An arginine, set in a loop just beyond a pair of prolines, is the most distinctive residue of this site: its side chain offers both a positively charged tip and a long carbon stem to lean against. The target is a CUB domain of the cubilin homolog from Drosophila melanogaster, and the binder is a nanobody. Every structure and binding outcome described here comes from computation, not from measurement.

The target sequence is: CDEKISLNGSSRYVYSKFNNAGGYQNDLDCQIVFRVNPDQQISVEFSNFHVQDTDGCRSDYVELRDGGGTFADIIGRFCGQNQPPTLRTTRHTLYMRFVTDNKVTDTGFQVTINAI

The starting nanobody is: EVQLVESGGGQVETGGSLRLSCQASGSVSSIYAMAWFRQRPGKEREFVATIYPRLPYETYGSSVKGRFTISRDNAKSTVYLQMNSLKPEDTAVYYCYALLNASQSWGQGTQVTVSS

Folding the sequences together gives this model.
Amino acid sequence: CDEKISLNGSSRYVYSKFNNAGGYQNDLDCQIVFRVNPDQQISVEFSNFHVQDTDGCRSDYVELRDGGGTFADIIGRFCGQNQPPTLRTTRHTLYMRFVTDNKVTDTGFQVTINAI
Amino acid sequence: EVQLVESGGGQVETGGSLRLSCQASGSVSSIYAMAWFRQRPGKEREFVATIYPRLPYETYGSSVKGRFTISRDNAKSTVYLQMNSLKPEDTAVYYCYALLNASQSWGQGTQVTVSS
Repeated sequence: CDEKISLNGSSRYVYSKFNNAGGYQNDLDCQIVFRVNPDQQISVEFSNFHVQDTDGCRSDYVELRDGGGTFADIIGRFCGQNQPPTLRTTRHTLYMRFVTDNKVTDTGFQVTINAI
Repeated sequence: EVQLVESGGGQVETGGSLRLSCQASGSVSSIYAMAWFRQRPGKEREFVATIYPRLPYETYGSSVKGRFTISRDNAKSTVYLQMNSLKPEDTAVYYCYALLNASQSWGQGTQVTVSS
């Protein structure tokens, strides 16, 4: 479930693959890279954020990094029922990793990406 | 670990202004972003604004853009929320938030009440 998504001329993109009323899948480790034009940055807005919180995001979590891969500076790791704040990268790429375990899930989340 | 203390809440008439303060202490050099959230009566906690201690950006929720201004005083490790043109629907508990790598800190909240 690894993806690379480019906003070709678009200023706004809605990523909703994990926003599921029946619950997100177990045993995910999905890595998604969002890319905008090199002279732009990315604004990241979560909505409908419901991710299981086990021991401070140890089992299910969304991780964001400011850049295009696992070497990029970490922005944060998120779970639970409080949506993350709207955040902005310093780079033209954003790394998002969604990790889930083999237990009960929740309804997930939607993320809106704006090229800015 | 970061501790956050909000102040400046209170009651104000429609059209009025208030300035909220959030003082951070502890590992403040590790903060990536600070934000304000609010929780209106009967609603989920919602994003208001984000600021970055080391970057020249601010981000606002659509319902407050143009009316609220987030700012910082790095010497005092303090973030402010200037709230102008207040409306009854701005009545909420306002929470300060700090994002540090994989962890998050919340303040205790400060009540803002806007009377009609």

Residues are numbered sequentially along each chain, not by an antibody scheme. Each mutant is made from, and compared with, the best design so far, called the reference. The first reference is the starting nanobody, which cannot be placed on the target with confidence.

Q104→E, in the binder's CDR3, ranks worse. The change turns a neutral amide into a negative charge of nearly the same shape, but neither version has a reliable pose, so no contact can explain the result.

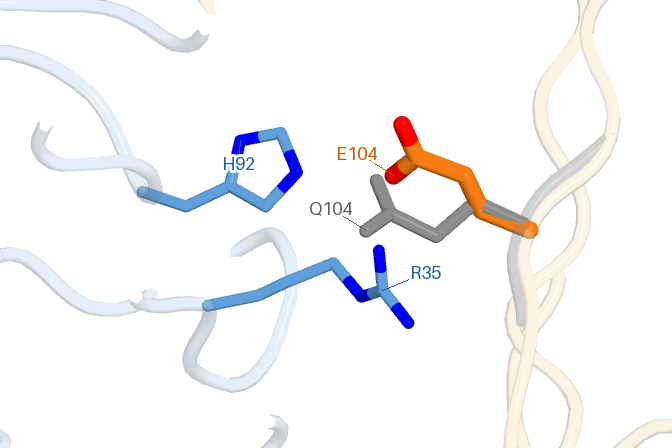
Q104→E near target R35 and H92, with the old binder laid onto the new pose; in close-ups the old side chain is gray, the new one orange and target residues blue. These views use one predicted model apiece and draw its polar contacts as dashes; the text goes by what most predictions agree on, which may be fewer bonds.

Y32→I, in CDR1, is a predicted loss. An aromatic ring and its hydroxyl give way to a smaller, branched hydrocarbon, and the binder's placement stays uncertain.

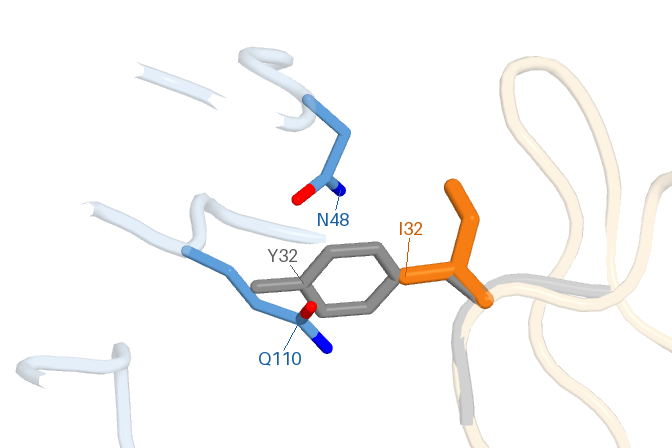
Y32→I with target N48 and Q110, the old binder laid onto the new pose.

Next door, A33→T is expected to make a weaker binder. Threonine adds a branch and a hydroxyl close to the backbone, though what they would meet on the target remains unresolved.

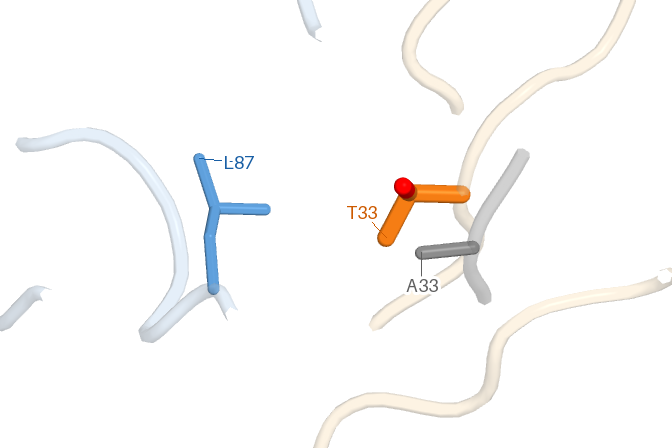
A33→T beside target L87.

With Y57→R, in CDR2, predicted binding is essentially unchanged. A flexible, positive side chain in place of the ring does not settle the pose, and the tyrosine stays.

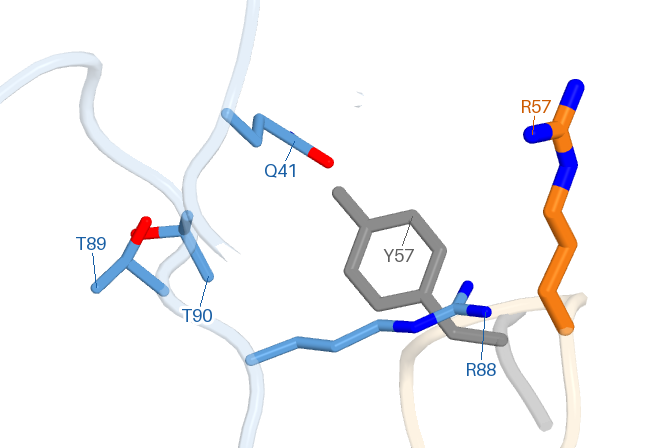
Y57→R with target Q41, R88, T89 and T90.

Y52→D, also in CDR2, is predicted to diminish binding. A short acid offers much less surface than tyrosine and is costly to bury, but without a trustworthy complex that is only a possible reason.

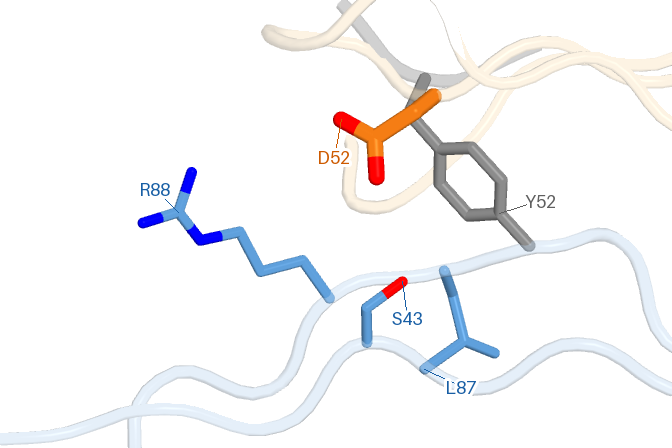
Y52→D with target S43, L87 and R88, the old binder laid onto the new pose.

The CDR3 mutant L99→G ranks worse. It removes a hydrophobic side chain and gives the backbone more freedom, again with no dependable contacts to compare.

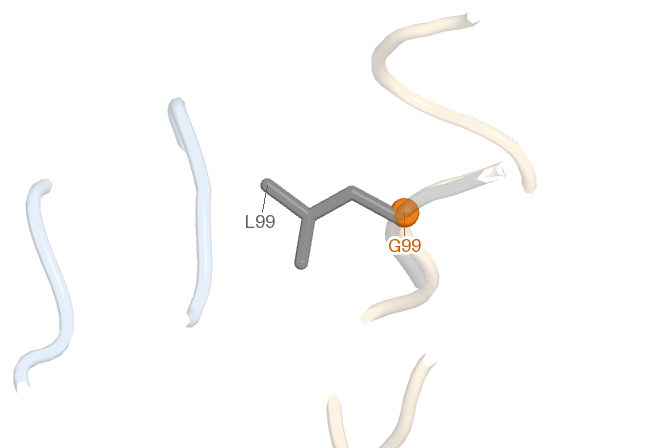
L99→G, the old binder laid onto the new pose, with no target residue near enough to draw.

A33→F reduces predicted binding and leaves the pose in doubt. Both threonine and phenylalanine fare worse than alanine here, which may mean that this CDR1 position has little room.

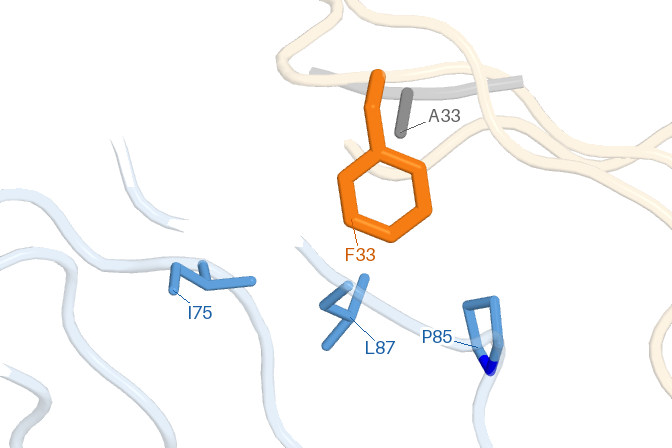
A33→F with target I75, P85 and L87.

A102→L, in CDR3, brings a large predicted gain. Where the alanine version has no settled placement, this mutant docks with confidence, and its leucine rests against target R77. Leucine probably reaches far enough to cover the nonpolar stem of that arginine, as a lone methyl group could not. A charged target residue can thus be a good partner for a hydrophobic one. The mutant becomes the reference.

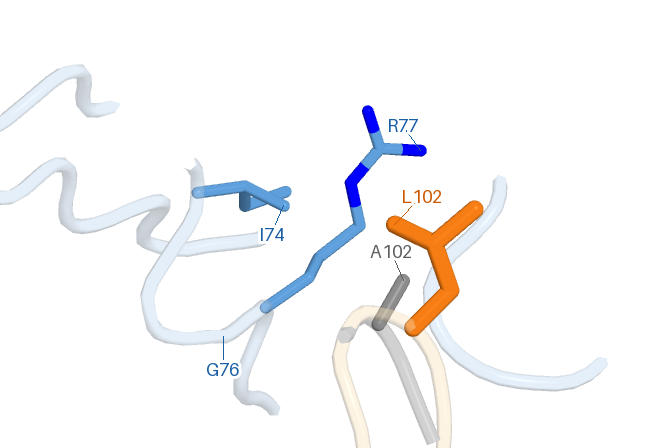
A102→L with target I74, G76 and R77.

Y57→E ranks worse than this new reference. The tyrosine hydrogen-bonds to target Q41 and lies against target R88, and glutamate exchanges both contacts for a salt bridge with R88. Pairing opposite charges looks attractive, but each must shed some water to do it, and here the bridge may not repay that cost.

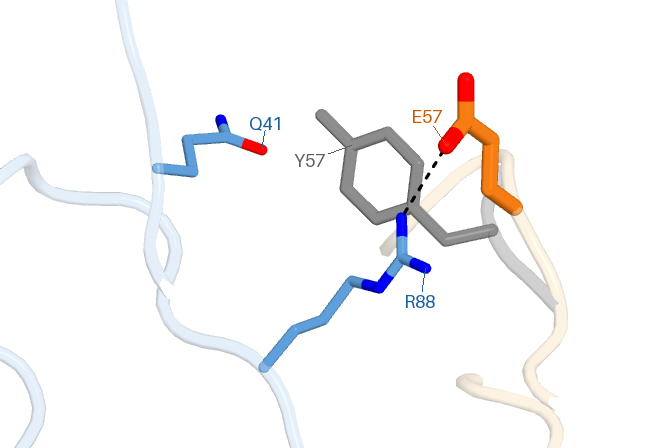
Y57→E with target Q41 and R88.

T50→V, in CDR2, is expected to give a far weaker binder. The threonine hydroxyl forms a hydrogen bond with the backbone of target T86, whereas the valine mutant has no reliable pose. Valine is almost the same shape, with a methyl in place of the hydroxyl, so the result points to that hydrogen bond as an anchor.

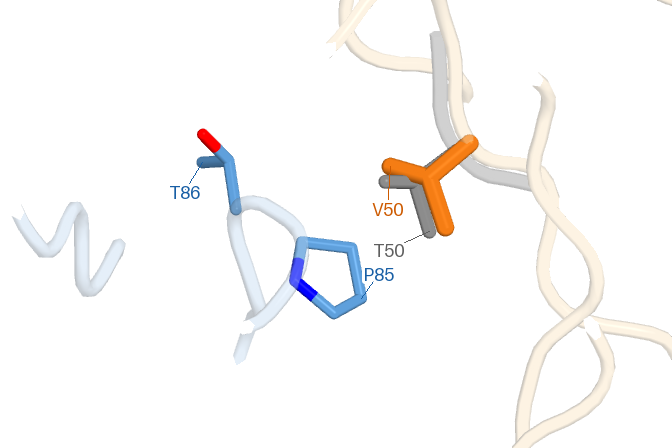
T50→V with target P85 and T86.

Predicted binding is sharply reduced by L102→G. The side chain that touches target R77 is gone, and confidence in the placement goes with it. Glycine and alanine now tell the same story: this position seems to need a side chain with some reach.

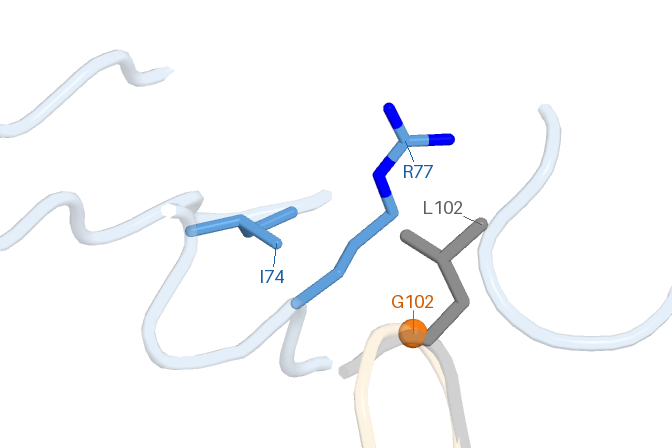
L102→G with target I74 and R77, the mutant laid onto the earlier design's pose.

L99→P is a large predicted loss. In the reference, this leucine nestles among target I75, F78 and L87, a hydrophobic cluster well matched to it. With proline the complex is no longer well defined. Proline has less reach and also constrains the backbone, so lost packing, a distorted CDR3 or both could be responsible.

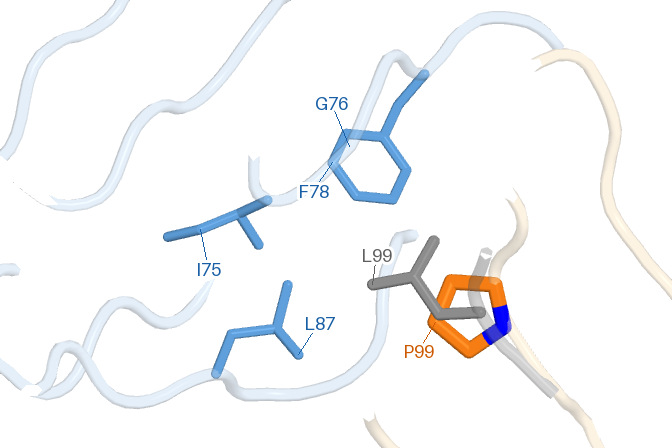
L99→P with target I75, G76, F78 and L87, the mutant laid onto the earlier design's pose.

N101→L, in CDR3, ranks about level with the reference and is not kept. Asparagine and leucine both sit against target I74. A more hydrophobic partner might seem better for an isoleucine, so the tie suggests that this side-chain contact contributes little.

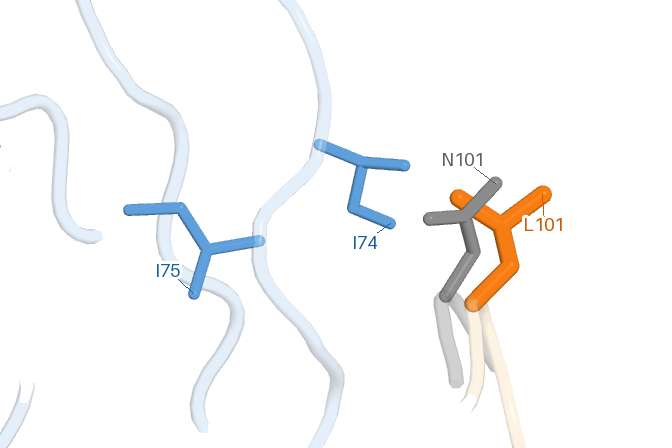
N101→L with target I74 and I75.

T50→N ranks far worse. The reference's hydrogen bond to the backbone of target T86 again gives way to an uncertain pose. Asparagine can form hydrogen bonds, but it holds its polar atoms farther out and at different angles. Taken with the valine mutant, this implies that neither shape nor polarity is enough alone, and that the exact placement of the hydroxyl matters.

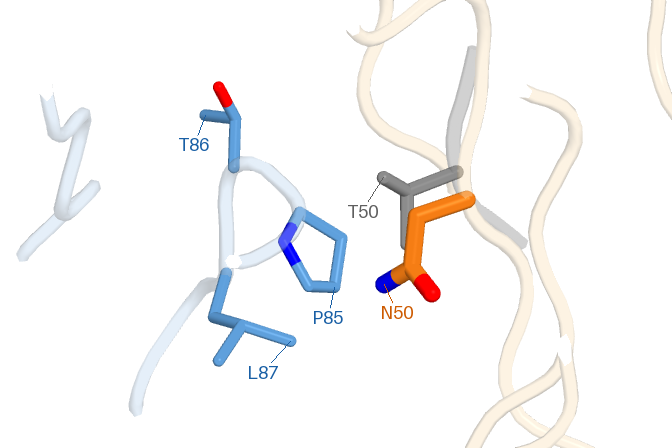
T50→N with target P85, T86 and L87.

N101→G is predicted to boost binding. The asparagine's contact with target I74 is replaced by a hydrogen bond between the glycine backbone and the backbone of target R77. Glycine can adopt angles that other residues find strained, which may let the loop lie closer to the target strand. That would also explain why leucine offers no advantage. This mutant, carrying both L102 and G101, is now the reference.

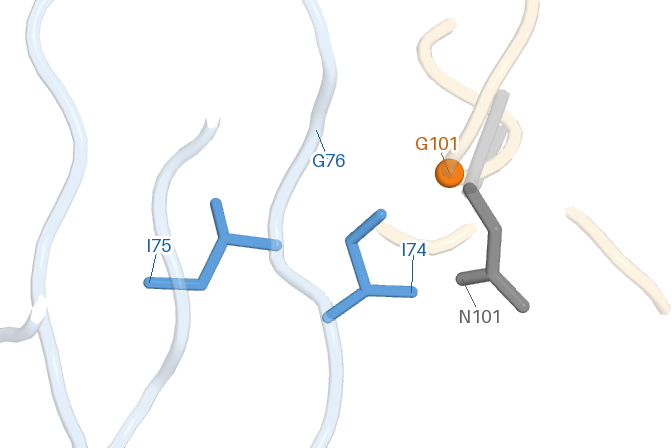
N101→G with target I74, I75 and G76.

Y57→A leaves predicted binding about the same. In this reference the tyrosine leans on target R88, and alanine still touches that residue. Elsewhere, binder Y52 picks up a contact with R88, while framework F37 loses one with target Q83. The ring at position 57 appears dispensable, perhaps because a neighbor compensates, so the earlier glutamate result more likely reflects the added acid than the missing ring. The reference keeps Y57.

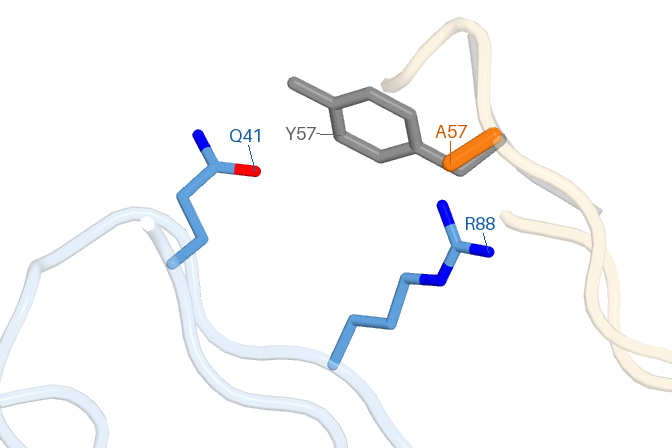
Y57→A with target Q41 and R88.

With Y52→F, predicted binding is improved. Tyrosine hydrogen-bonds to the backbone of target R88, while phenylalanine, lacking the hydroxyl, presses against target L87 and R88. Other CDR2 residues gain contacts too: T50 packs against target T86, L55 meets target R88, and the backbone of P56 hydrogen-bonds to that arginine. Framework F37 loses its contact with target P84.

Removing the hydroxyl plausibly lets the whole loop settle more snugly, while retaining the ring that the earlier aspartate lacked. The contrast with position 50 is instructive, since giving up a hydrogen bond to the target backbone has opposite predicted effects at the two positions. The change is kept.

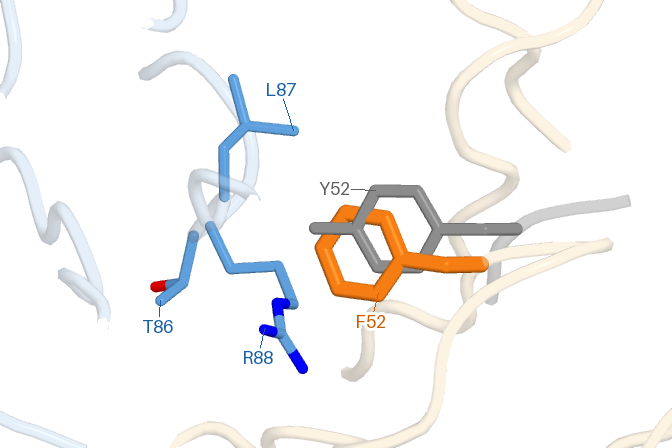
Y52→F with target T86, L87 and R88.

The best design overall combines A102→L, N101→G and Y52→F. It ranks far better than the starting nanobody, and its interface is predicted with confidence.

Its sequence is: EVQLVESGGGQVETGGSLRLSCQASGSVSSIYAMAWFRQRPGKEREFVATIFPRLPYETYGSSVKGRFTISRDNAKSTVYLQMNSLKPEDTAVYYCYALLGLSQSWGQGTQVTVSS

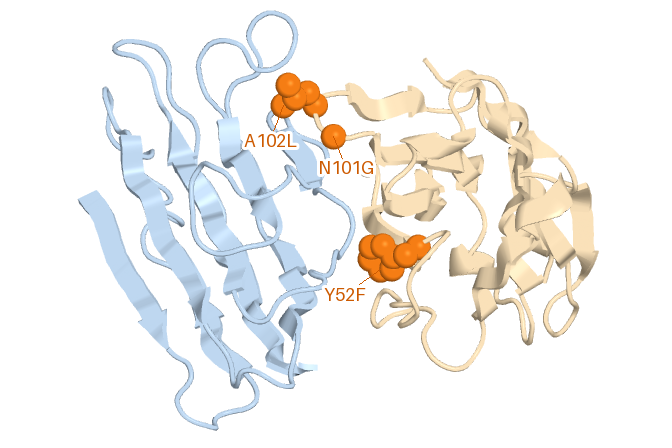
The whole final complex, with the target pale blue, the binder pale orange and the side chains that differ from the start as orange spheres.

On this target, the predictions favor a binder that covers two neighboring stretches, I74 to F78 and P85 to T90, with nonpolar side chains and a few well-placed hydrogen bonds to the backbone. In CDR3, they favor leucine at 99 for the cluster of target I75, F78 and L87, and leucine at 102 to reach target I74 and R77. Glycine is preferred at 101, possibly for its flexibility, since its backbone hydrogen bond is not among the final contacts. Binder Q104 bonds to the backbone of target R77 and touches target F78.

In CDR2, the predictions favor threonine at 50 for the backbone of target T86, and phenylalanine at 52 against target L87 and R88. That arginine, the one beyond the proline pair, also meets binder L55, P56 and Y57, and its backbone bonds to Y32 of CDR1. Binder A35, F37, F47 and Y97 gather around target P85, although no mutant tests them.

The changes most strongly disfavored are valine or asparagine at 50, proline at 99 and glycine at 102. Mutants without a reliable pose add more tentative warnings against larger residues at 33, isoleucine at 32, glycine at 99 and acids at 52 or 104. Position 57 tolerates alanine, yet glutamate there is a predicted loss despite its salt bridge. Around this site's arginines, the predictions favor close packing over simply supplying the opposite charge.